# Designing a minibinder against a Nocardioides DUF3263 protein

The target is a DUF3263 domain-containing protein from Nocardioides, possibly just one domain of it. Its binding site is a helical surface of acidic, nonpolar and arginine side chains beside a tryptophan-bearing loop.

Target sequence: MEAITEGLTEFDREILELERQWWKYPAAKESAIRERWDISATRYYQLLNVLIDRPEALEYDPMLVRRLHRVRDARRDRRSQDRALST

Starting binder, 91 residues: SEEEEAERLLRIIKQFLKNVPELKEEVREVIREHEGDERVEKIKRLMKMLEKLARRLRRSIDEDDYEEAIKDLKKLFKVADKIYDLLDELQ

Predicted complex (target, then binder):
Amino acid sequence: MEAITEGLTEFDREILELERQWWKYPAAKESAIRERWDISATRYYQLLNVLIDRPEALEYDPMLVRRLHRVRDARRDRRSQDRALST
Amino acid sequence: SEEEEAERLLRIIKQFLKNVPELKEEVREVIREHEGDERVEKIKRLMKMLEKLARRLRRSIDEDDYEEAIKDLKKLFKVADKIYDLLDELQ
């Protein structure tokens, strides 16, 4: 809690640094996540989603954070469009 | 407060300007890997526009013209977003 109120923790910065990499294969990324932090991909993305909405993350790497927001938004838009078309 | 918001904005601007060379390097790699793709030509044009806007933003900050700096930053975000969308399509 205190680390969050004082800015990004080392863990937070490491997550953002890992997201800067272009991961061609999802399994390789999930393996790297497990190897580095011993957490599941599901838990990692939960943490990432909370992290990228924090103002401190935008200050740390604004291009990356905006990209991550757009990737998330595009996934949401495609799901909504598919539902509307499927009626 | 207004002072805290201005300081946060300046930190974002400065970090964004530091990110531009990093994006340029990434774009160079993607261009090399996807020569011939029509989207590569658009990325090149957008990258040139981004660099021009980054120089304008730096000048606006140096001249303490924060109203113009906010306008430049908004344009930079939009151009960077388009570059990343195209990069994501290629990868």

Every structure and outcome here is computed rather than measured. Each mutant is made from the baseline, the best design so far, and compared with it.

## p.Asp81Tyr

Binder Asp81, in helix 3, forms a salt bridge with target Arg66 and lies against Arg70. How does tyrosine compare?

Result: The mutant ranks lower and is dropped. Its pose is too uncertain to assign contacts, but losing a negative charge beside two arginines is a plausible cost.

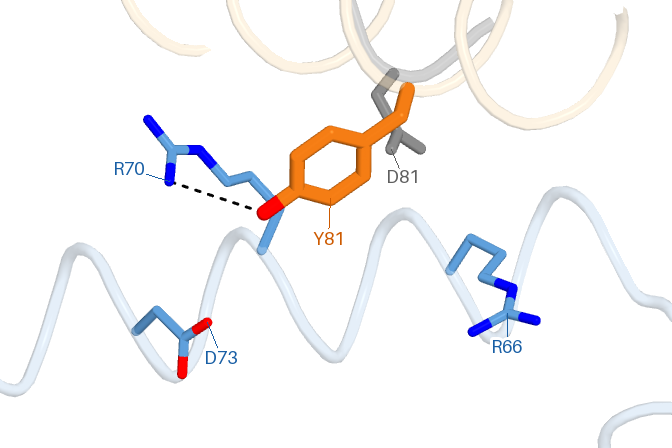
p.Asp81Tyr near target Arg66, Arg70 and Asp73, with the old side chain gray, the new one orange and target residues blue. Throughout, dashed lines are the polar contacts of just the one model drawn; some don't hold up in repeat predictions, and the text doesn't count them.

## p.Phe77Met/p.Tyr84Phe

In helix 3, Phe77 touches target Pro62 and Arg66, while Tyr84 touches Met63 and Arg67. What follows when both change?

Result: The pair comes out ahead in the prediction and becomes the baseline. Met77 touches only Arg66, and Phe84 keeps both partners. Binder Asn19 gains a hydrogen bond to the target's Met63 backbone and binder Glu26 pairs with Arg67, although binder Glu22 nears the like-charged Asp61. Helix 1 may settle differently, but neither replacement can be credited alone.

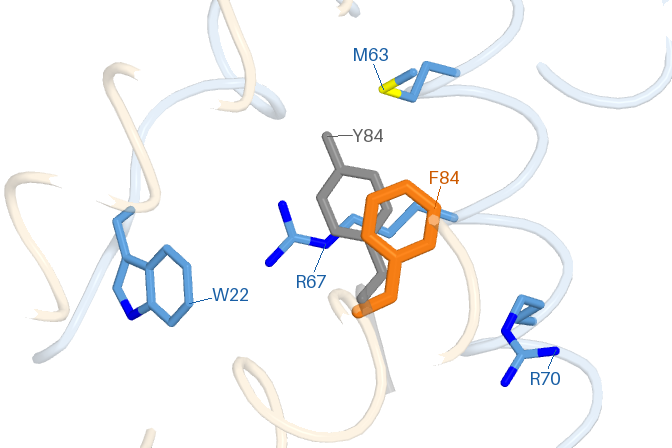
p.Tyr84Phe with target Trp22, Met63, Arg67 and Arg70.

## p.Glu26Lys/p.Asp88Met

Glu26 in helix 1 and Asp88 in helix 3 have each formed a salt bridge with target Arg67. What do lysine and methionine do here?

Result: They are predicted to stabilize the complex and are carried forward. Lys26 rests on target Trp22 and Met88 on Val71. Binder Asp81 and Phe84 gain packing against Arg66, while Asn19 loses a hydrogen bond to Asp61. The new packing may outweigh the lost salt bridges.

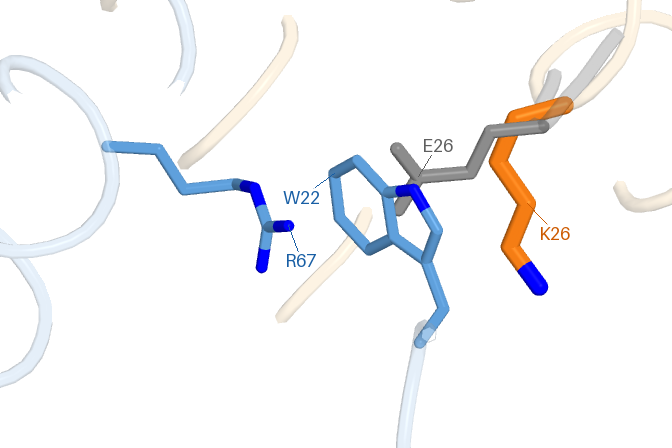
p.Glu26Lys with target Trp22 and Arg67.

## p.Gln15Ala/p.Asp85Glu/p.Leu87Trp

Gln15 in helix 1 touches target Pro62. In helix 3, Asp85 pairs with target Arg70 and Leu87 meets Trp22. How does this triple replacement fare?

Result: It is predicted to bind more weakly and is set aside. All three positions keep their partners and binder Leu23 reaches Trp22, but Phe84 loses target Met63 and Arg66. The bulky tryptophan might displace helix 3, though its effect is not isolated.

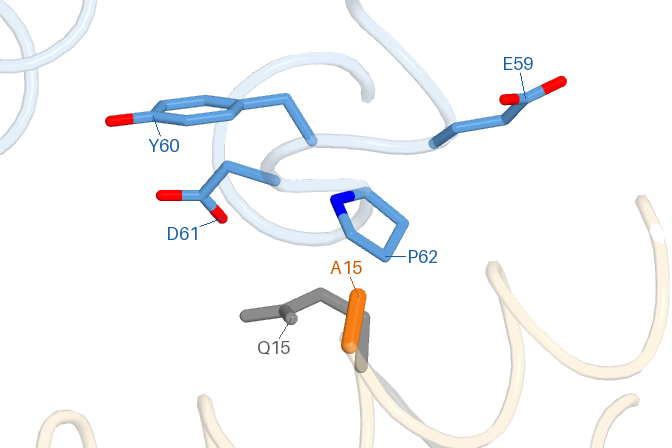
p.Gln15Ala with target Glu59, Tyr60, Asp61 and Pro62.

## p.Gln15Lys/p.Phe16Tyr

Gln15 and Phe16 both touch target Pro62, and Phe16 also covers Met63. What is the effect of adding a charge and a hydroxyl?

Result: The mutant ranks about level, so the baseline stays. Both positions keep their packing. Lys15 adds a hydrogen bond to the target's Tyr60 backbone, perhaps offset by binder Phe84 losing Arg66.

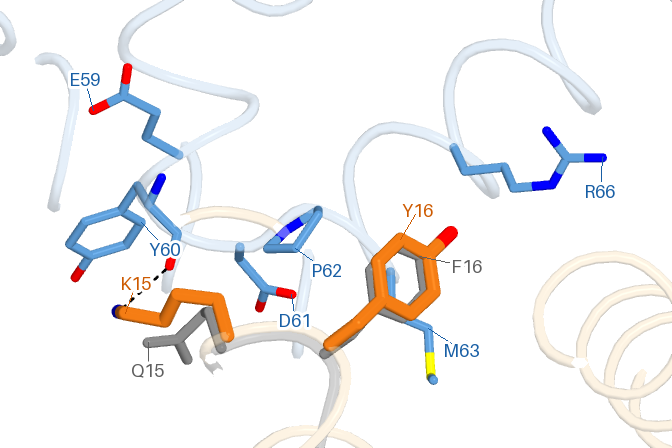
p.Gln15Lys/p.Phe16Tyr with target Glu59 through Met63 and Arg66.

## p.Glu5Lys/p.Asn19Gln/p.Lys26Phe

Along helix 1, Glu5 has no lasting target contact, Asn19 touches target Met63, and Lys26 touches Trp22. Where does this mutant rank?

Result: It ranks far lower and is discarded. Lys5 stays clear, Gln19 and Phe26 keep the same partners, and binder Phe84 loses Arg66. These small differences do not explain so large a drop.

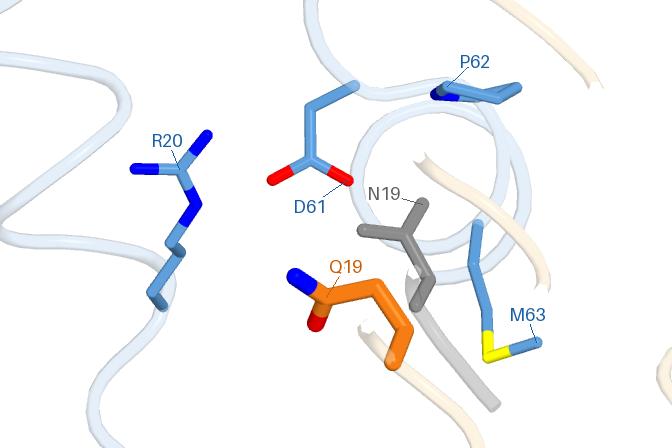
p.Asn19Gln with target Arg20, Asp61, Pro62 and Met63.

## p.Leu87Ile

Binder Leu87 sits against target Trp22. Does moving the side chain's branch point matter?

Result: The mutant is predicted to bind more tightly and becomes the baseline. Ile87 still touches Trp22, while binder Asp81 loses packing against Arg66. Isoleucine may fit the indole ring better, though the contacts do not show why.

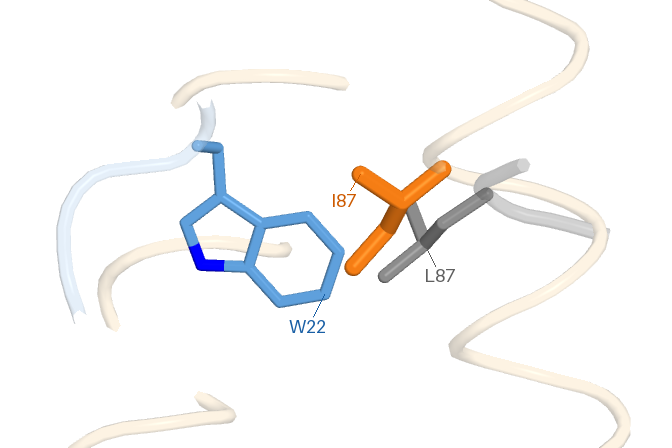
p.Leu87Ile with target Trp22.

## p.Arg11Glu/p.Ile12Leu

In helix 1, Arg11 forms a salt bridge with target Glu59, and Ile12 nestles against Leu58, Glu59 and Pro62. What do a charge reversal and an isomer swap bring?

Result: Together they are predicted to destabilize the complex and are not kept. Glu11 has no stable partner, and Leu12 and Arg8 both lose packing against Glu59, although Asn19 regains its bond to target Asp61. Repulsion between the glutamates probably contributes.

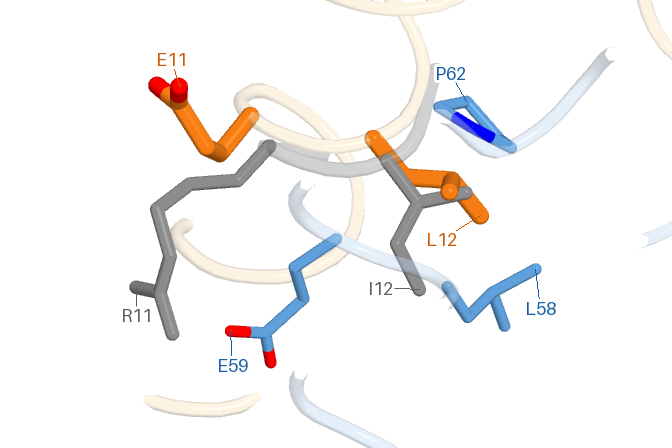
p.Arg11Glu/p.Ile12Leu with target Leu58, Glu59 and Pro62.

## p.Gln91Met

The binder's C-terminal Gln91 only grazes target Trp22 and Lys24. How does a less polar side chain do?

Result: The prediction is essentially unchanged, and Gln91 stays. Met91 packs against both residues, but contacts from a potentially mobile chain end may be worth little.

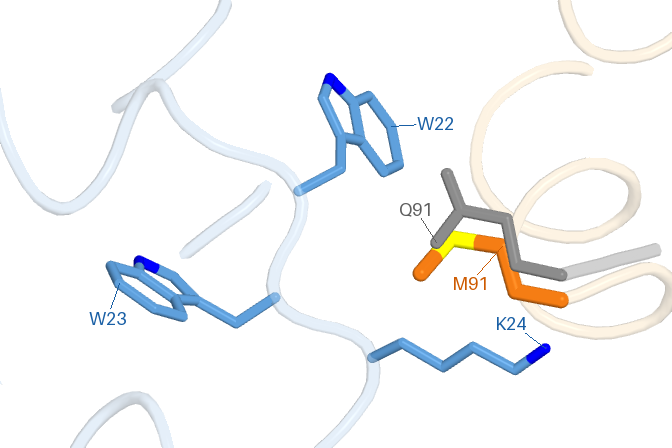
p.Gln91Met with target Trp22, Trp23 and Lys24.

## p.Ile12Val/p.Phe16Tyr/p.Lys26Leu

Ile12 touches target Leu58, Glu59 and Pro62; Phe16 touches Pro62 and Met63; Lys26 touches Trp22. What happens when all three change?

Result: The mutant comes out behind in the prediction and is dropped. Val12 loses Leu58, Tyr16 and Leu26 retain their partners, and binder Gln15 reaches Tyr60. Thinner packing at position 12 or the lost lysine charge could be responsible.

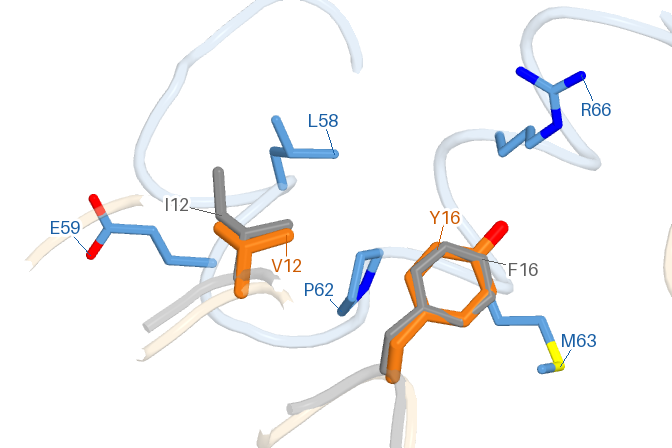
p.Ile12Val/p.Phe16Tyr with target Leu58, Glu59, Pro62, Met63 and Arg66.

## p.Ile12Val/p.Phe16Tyr

Ile12 and Phe16 flank target Pro62. How do the same two replacements fare with Lys26 retained?

Result: This mutant also ranks lower, leaving the baseline in place. Both positions keep all their partners, and binder Asp81 regains packing against Arg66. The contacts offer no explanation, though the smaller valine may fill the space less well.

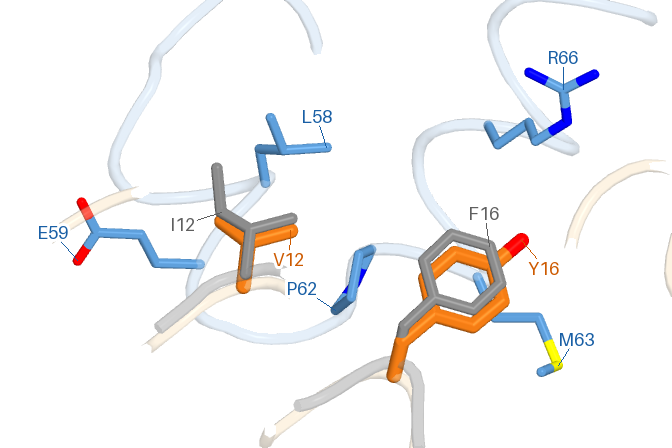
p.Ile12Val/p.Phe16Tyr with target Leu58, Glu59, Pro62, Met63 and Arg66.

## p.Ile12Glu/p.Met77Gly/p.Ile87Ala

Ile12 covers target Leu58, Glu59 and Pro62, Met77 touches Arg66, and Ile87 touches Trp22. What comes of one acid and two very small residues?

Result: Binding is predicted to weaken, and none is kept. Glu12 leaves Glu59 and pairs with Arg66, the Gly77 backbone bonds to Arg70, and Ala87 still meets Trp22. Binder Phe16, Leu73 and Ala80 gain packing, but the Asp81–Arg66 and Asp85–Arg70 salt bridges disappear, suggesting an unfavorable shift.

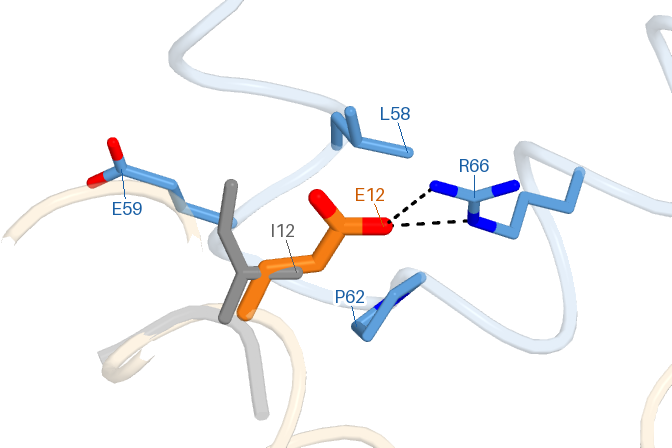
p.Ile12Glu with target Leu58, Glu59, Pro62 and Arg66.

## p.Ile12Val/p.Lys26Phe

Ile12 lies on the target patch around Leu58, and Lys26 on Trp22. How does this pairing compare?

Result: It comes out far behind in the prediction and is discarded. Val12 loses Leu58, while Phe26 still touches Trp22. Both large drops so far share Phe26, suggesting that a rigid ring suits this spot poorly, although it is never tested alone.

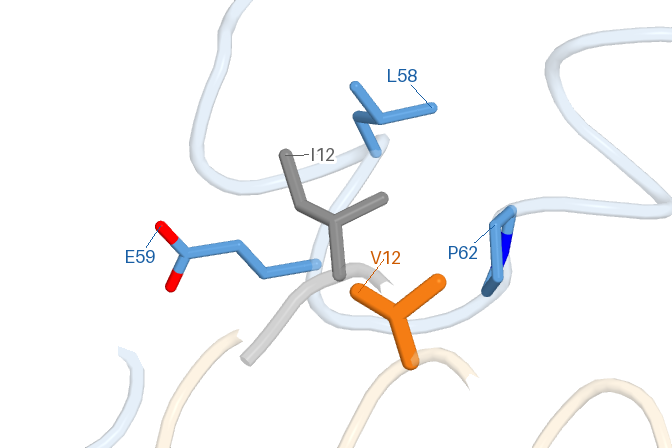
p.Ile12Val with target Leu58, Glu59 and Pro62.

## p.Lys18Asn/p.Asp81Glu

Lys18 in helix 1 has no persistent target partner, while Asp81 now bridges target Arg66 and Arg70. What do a neutral amide and a longer acid do?

Result: The mutant ranks lower and is set aside. Asn18 makes no contact, and Glu81 keeps both bridges. Binder Gln15 bonds to the Tyr60 backbone, and Asn19 trades its Met63 backbone bond for one to Asp61. The longer acid may nudge the binder, but the cause is unclear.

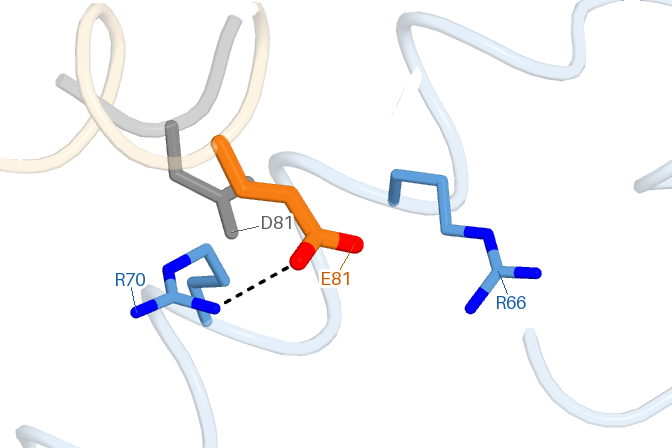
p.Asp81Glu with target Arg66 and Arg70.

## p.Met77Ser/p.Phe84Gln/p.Ile87Met

On helix 3, Met77 touches target Arg66, Phe84 touches Met63 and Arg67, and Ile87 touches Trp22. How do serine, glutamine and methionine compare?

Result: They are predicted to destabilize the complex and are dropped. Ser77 keeps Arg66, Gln84 hydrogen-bonds to Arg67 but loses Met63, and Met87 only brushes Trp22. New packing by binder Phe16 and Ala80 apparently cannot make up for the reduced nonpolar surface.

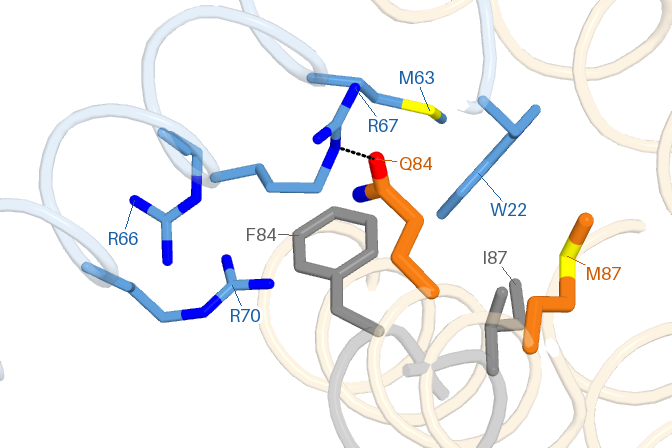
p.Phe84Gln/p.Ile87Met with target Trp22, Met63, Arg66, Arg67 and Arg70.

## p.Arg8Phe/p.Ile12Val/p.Phe16Tyr

Arg8 in helix 1 packs against target Glu59 and forms a salt bridge with it, while Ile12 and Phe16 flank Pro62. What happens when a ring at position 8 joins the earlier pair?

Result: The mutant is predicted to bind more tightly and becomes the baseline. Phe8 spreads across target Pro55, Leu58 and Glu59, and Val12 and Tyr16 keep their partners. Binder Arg11 gains packing against Glu59, while Phe84 loses Met63. Since the pair alone ranks lower, Phe8 makes the difference, probably by covering more nonpolar surface.

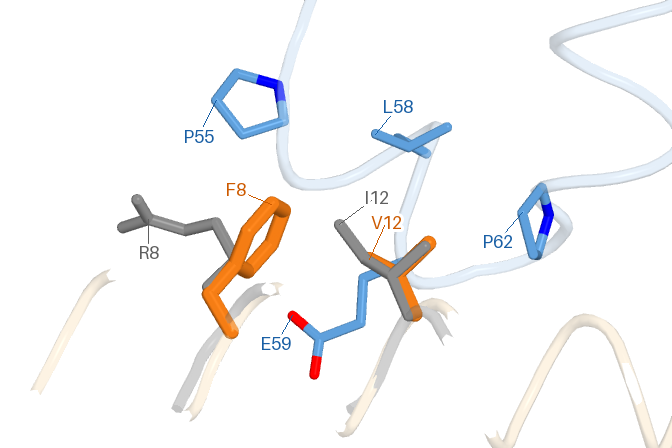
p.Arg8Phe/p.Ile12Val with target Pro55, Leu58, Glu59 and Pro62.

## p.Leu50Met

Binder Leu50, in helix 2, makes no regular contact with the target. Does methionine alter the prediction?

Result: The two designs rank about equally, and Leu50 stays. Met50 is likewise away from the interface, which probably explains the tie.

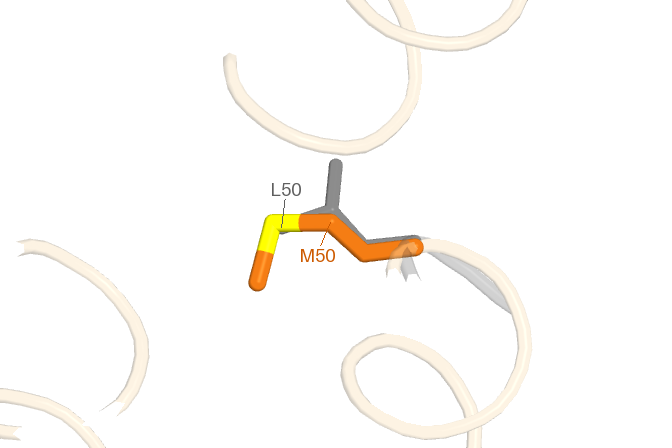
p.Leu50Met, with no target residue close enough to be drawn.

## The final design

The best design carries p.Arg8Phe/p.Ile12Val/p.Phe16Tyr/p.Glu26Lys/p.Phe77Met/p.Tyr84Phe/p.Leu87Ile/p.Asp88Met. It ranks far higher than the start, and its interface is predicted with confidence.

Final sequence: SEEEEAEFLLRVIKQYLKNVPELKEKVREVIREHEGDERVEKIKRLMKMLEKLARRLRRSIDEDDYEEAIKDLKKLMKVADKIFDLIMELQ

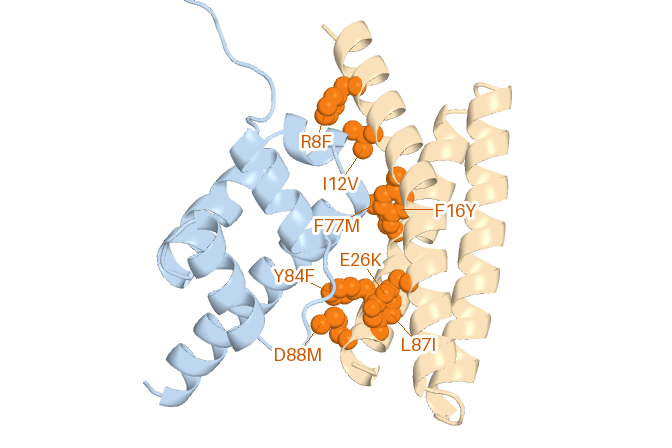
The final complex, with the target pale blue, the binder pale orange and side chains that differ from the start as orange spheres.

## What this target wants

On binder helix 1, the predictions favor phenylalanine at 8 over target Pro55 and Leu58, with Arg11 supplying a positive partner for Glu59. A branched nonpolar residue at 12 and a ring at 16 cover target Pro62, while Asn19 bonds to the Met63 backbone. Val12 and Tyr16 are accepted alongside Phe8 but show no benefit of their own.

On helix 3, the favored designs offer Met77 and the short acids Asp81 and Asp85 to target Arg66 and Arg70, and Phe84 to Arg67. Target Trp22 ends up surrounded by the binder's nonpolar Leu23, Phe84, Ile87 and Met88, together with the flexible Lys26.

The predictions argue against tyrosine at 81. With less certainty, because these replacements come in groups, they also disfavor phenylalanine at 26, acids at 11 or 12, glutamate at 81, and small or polar substitutes at 77, 84 and 87.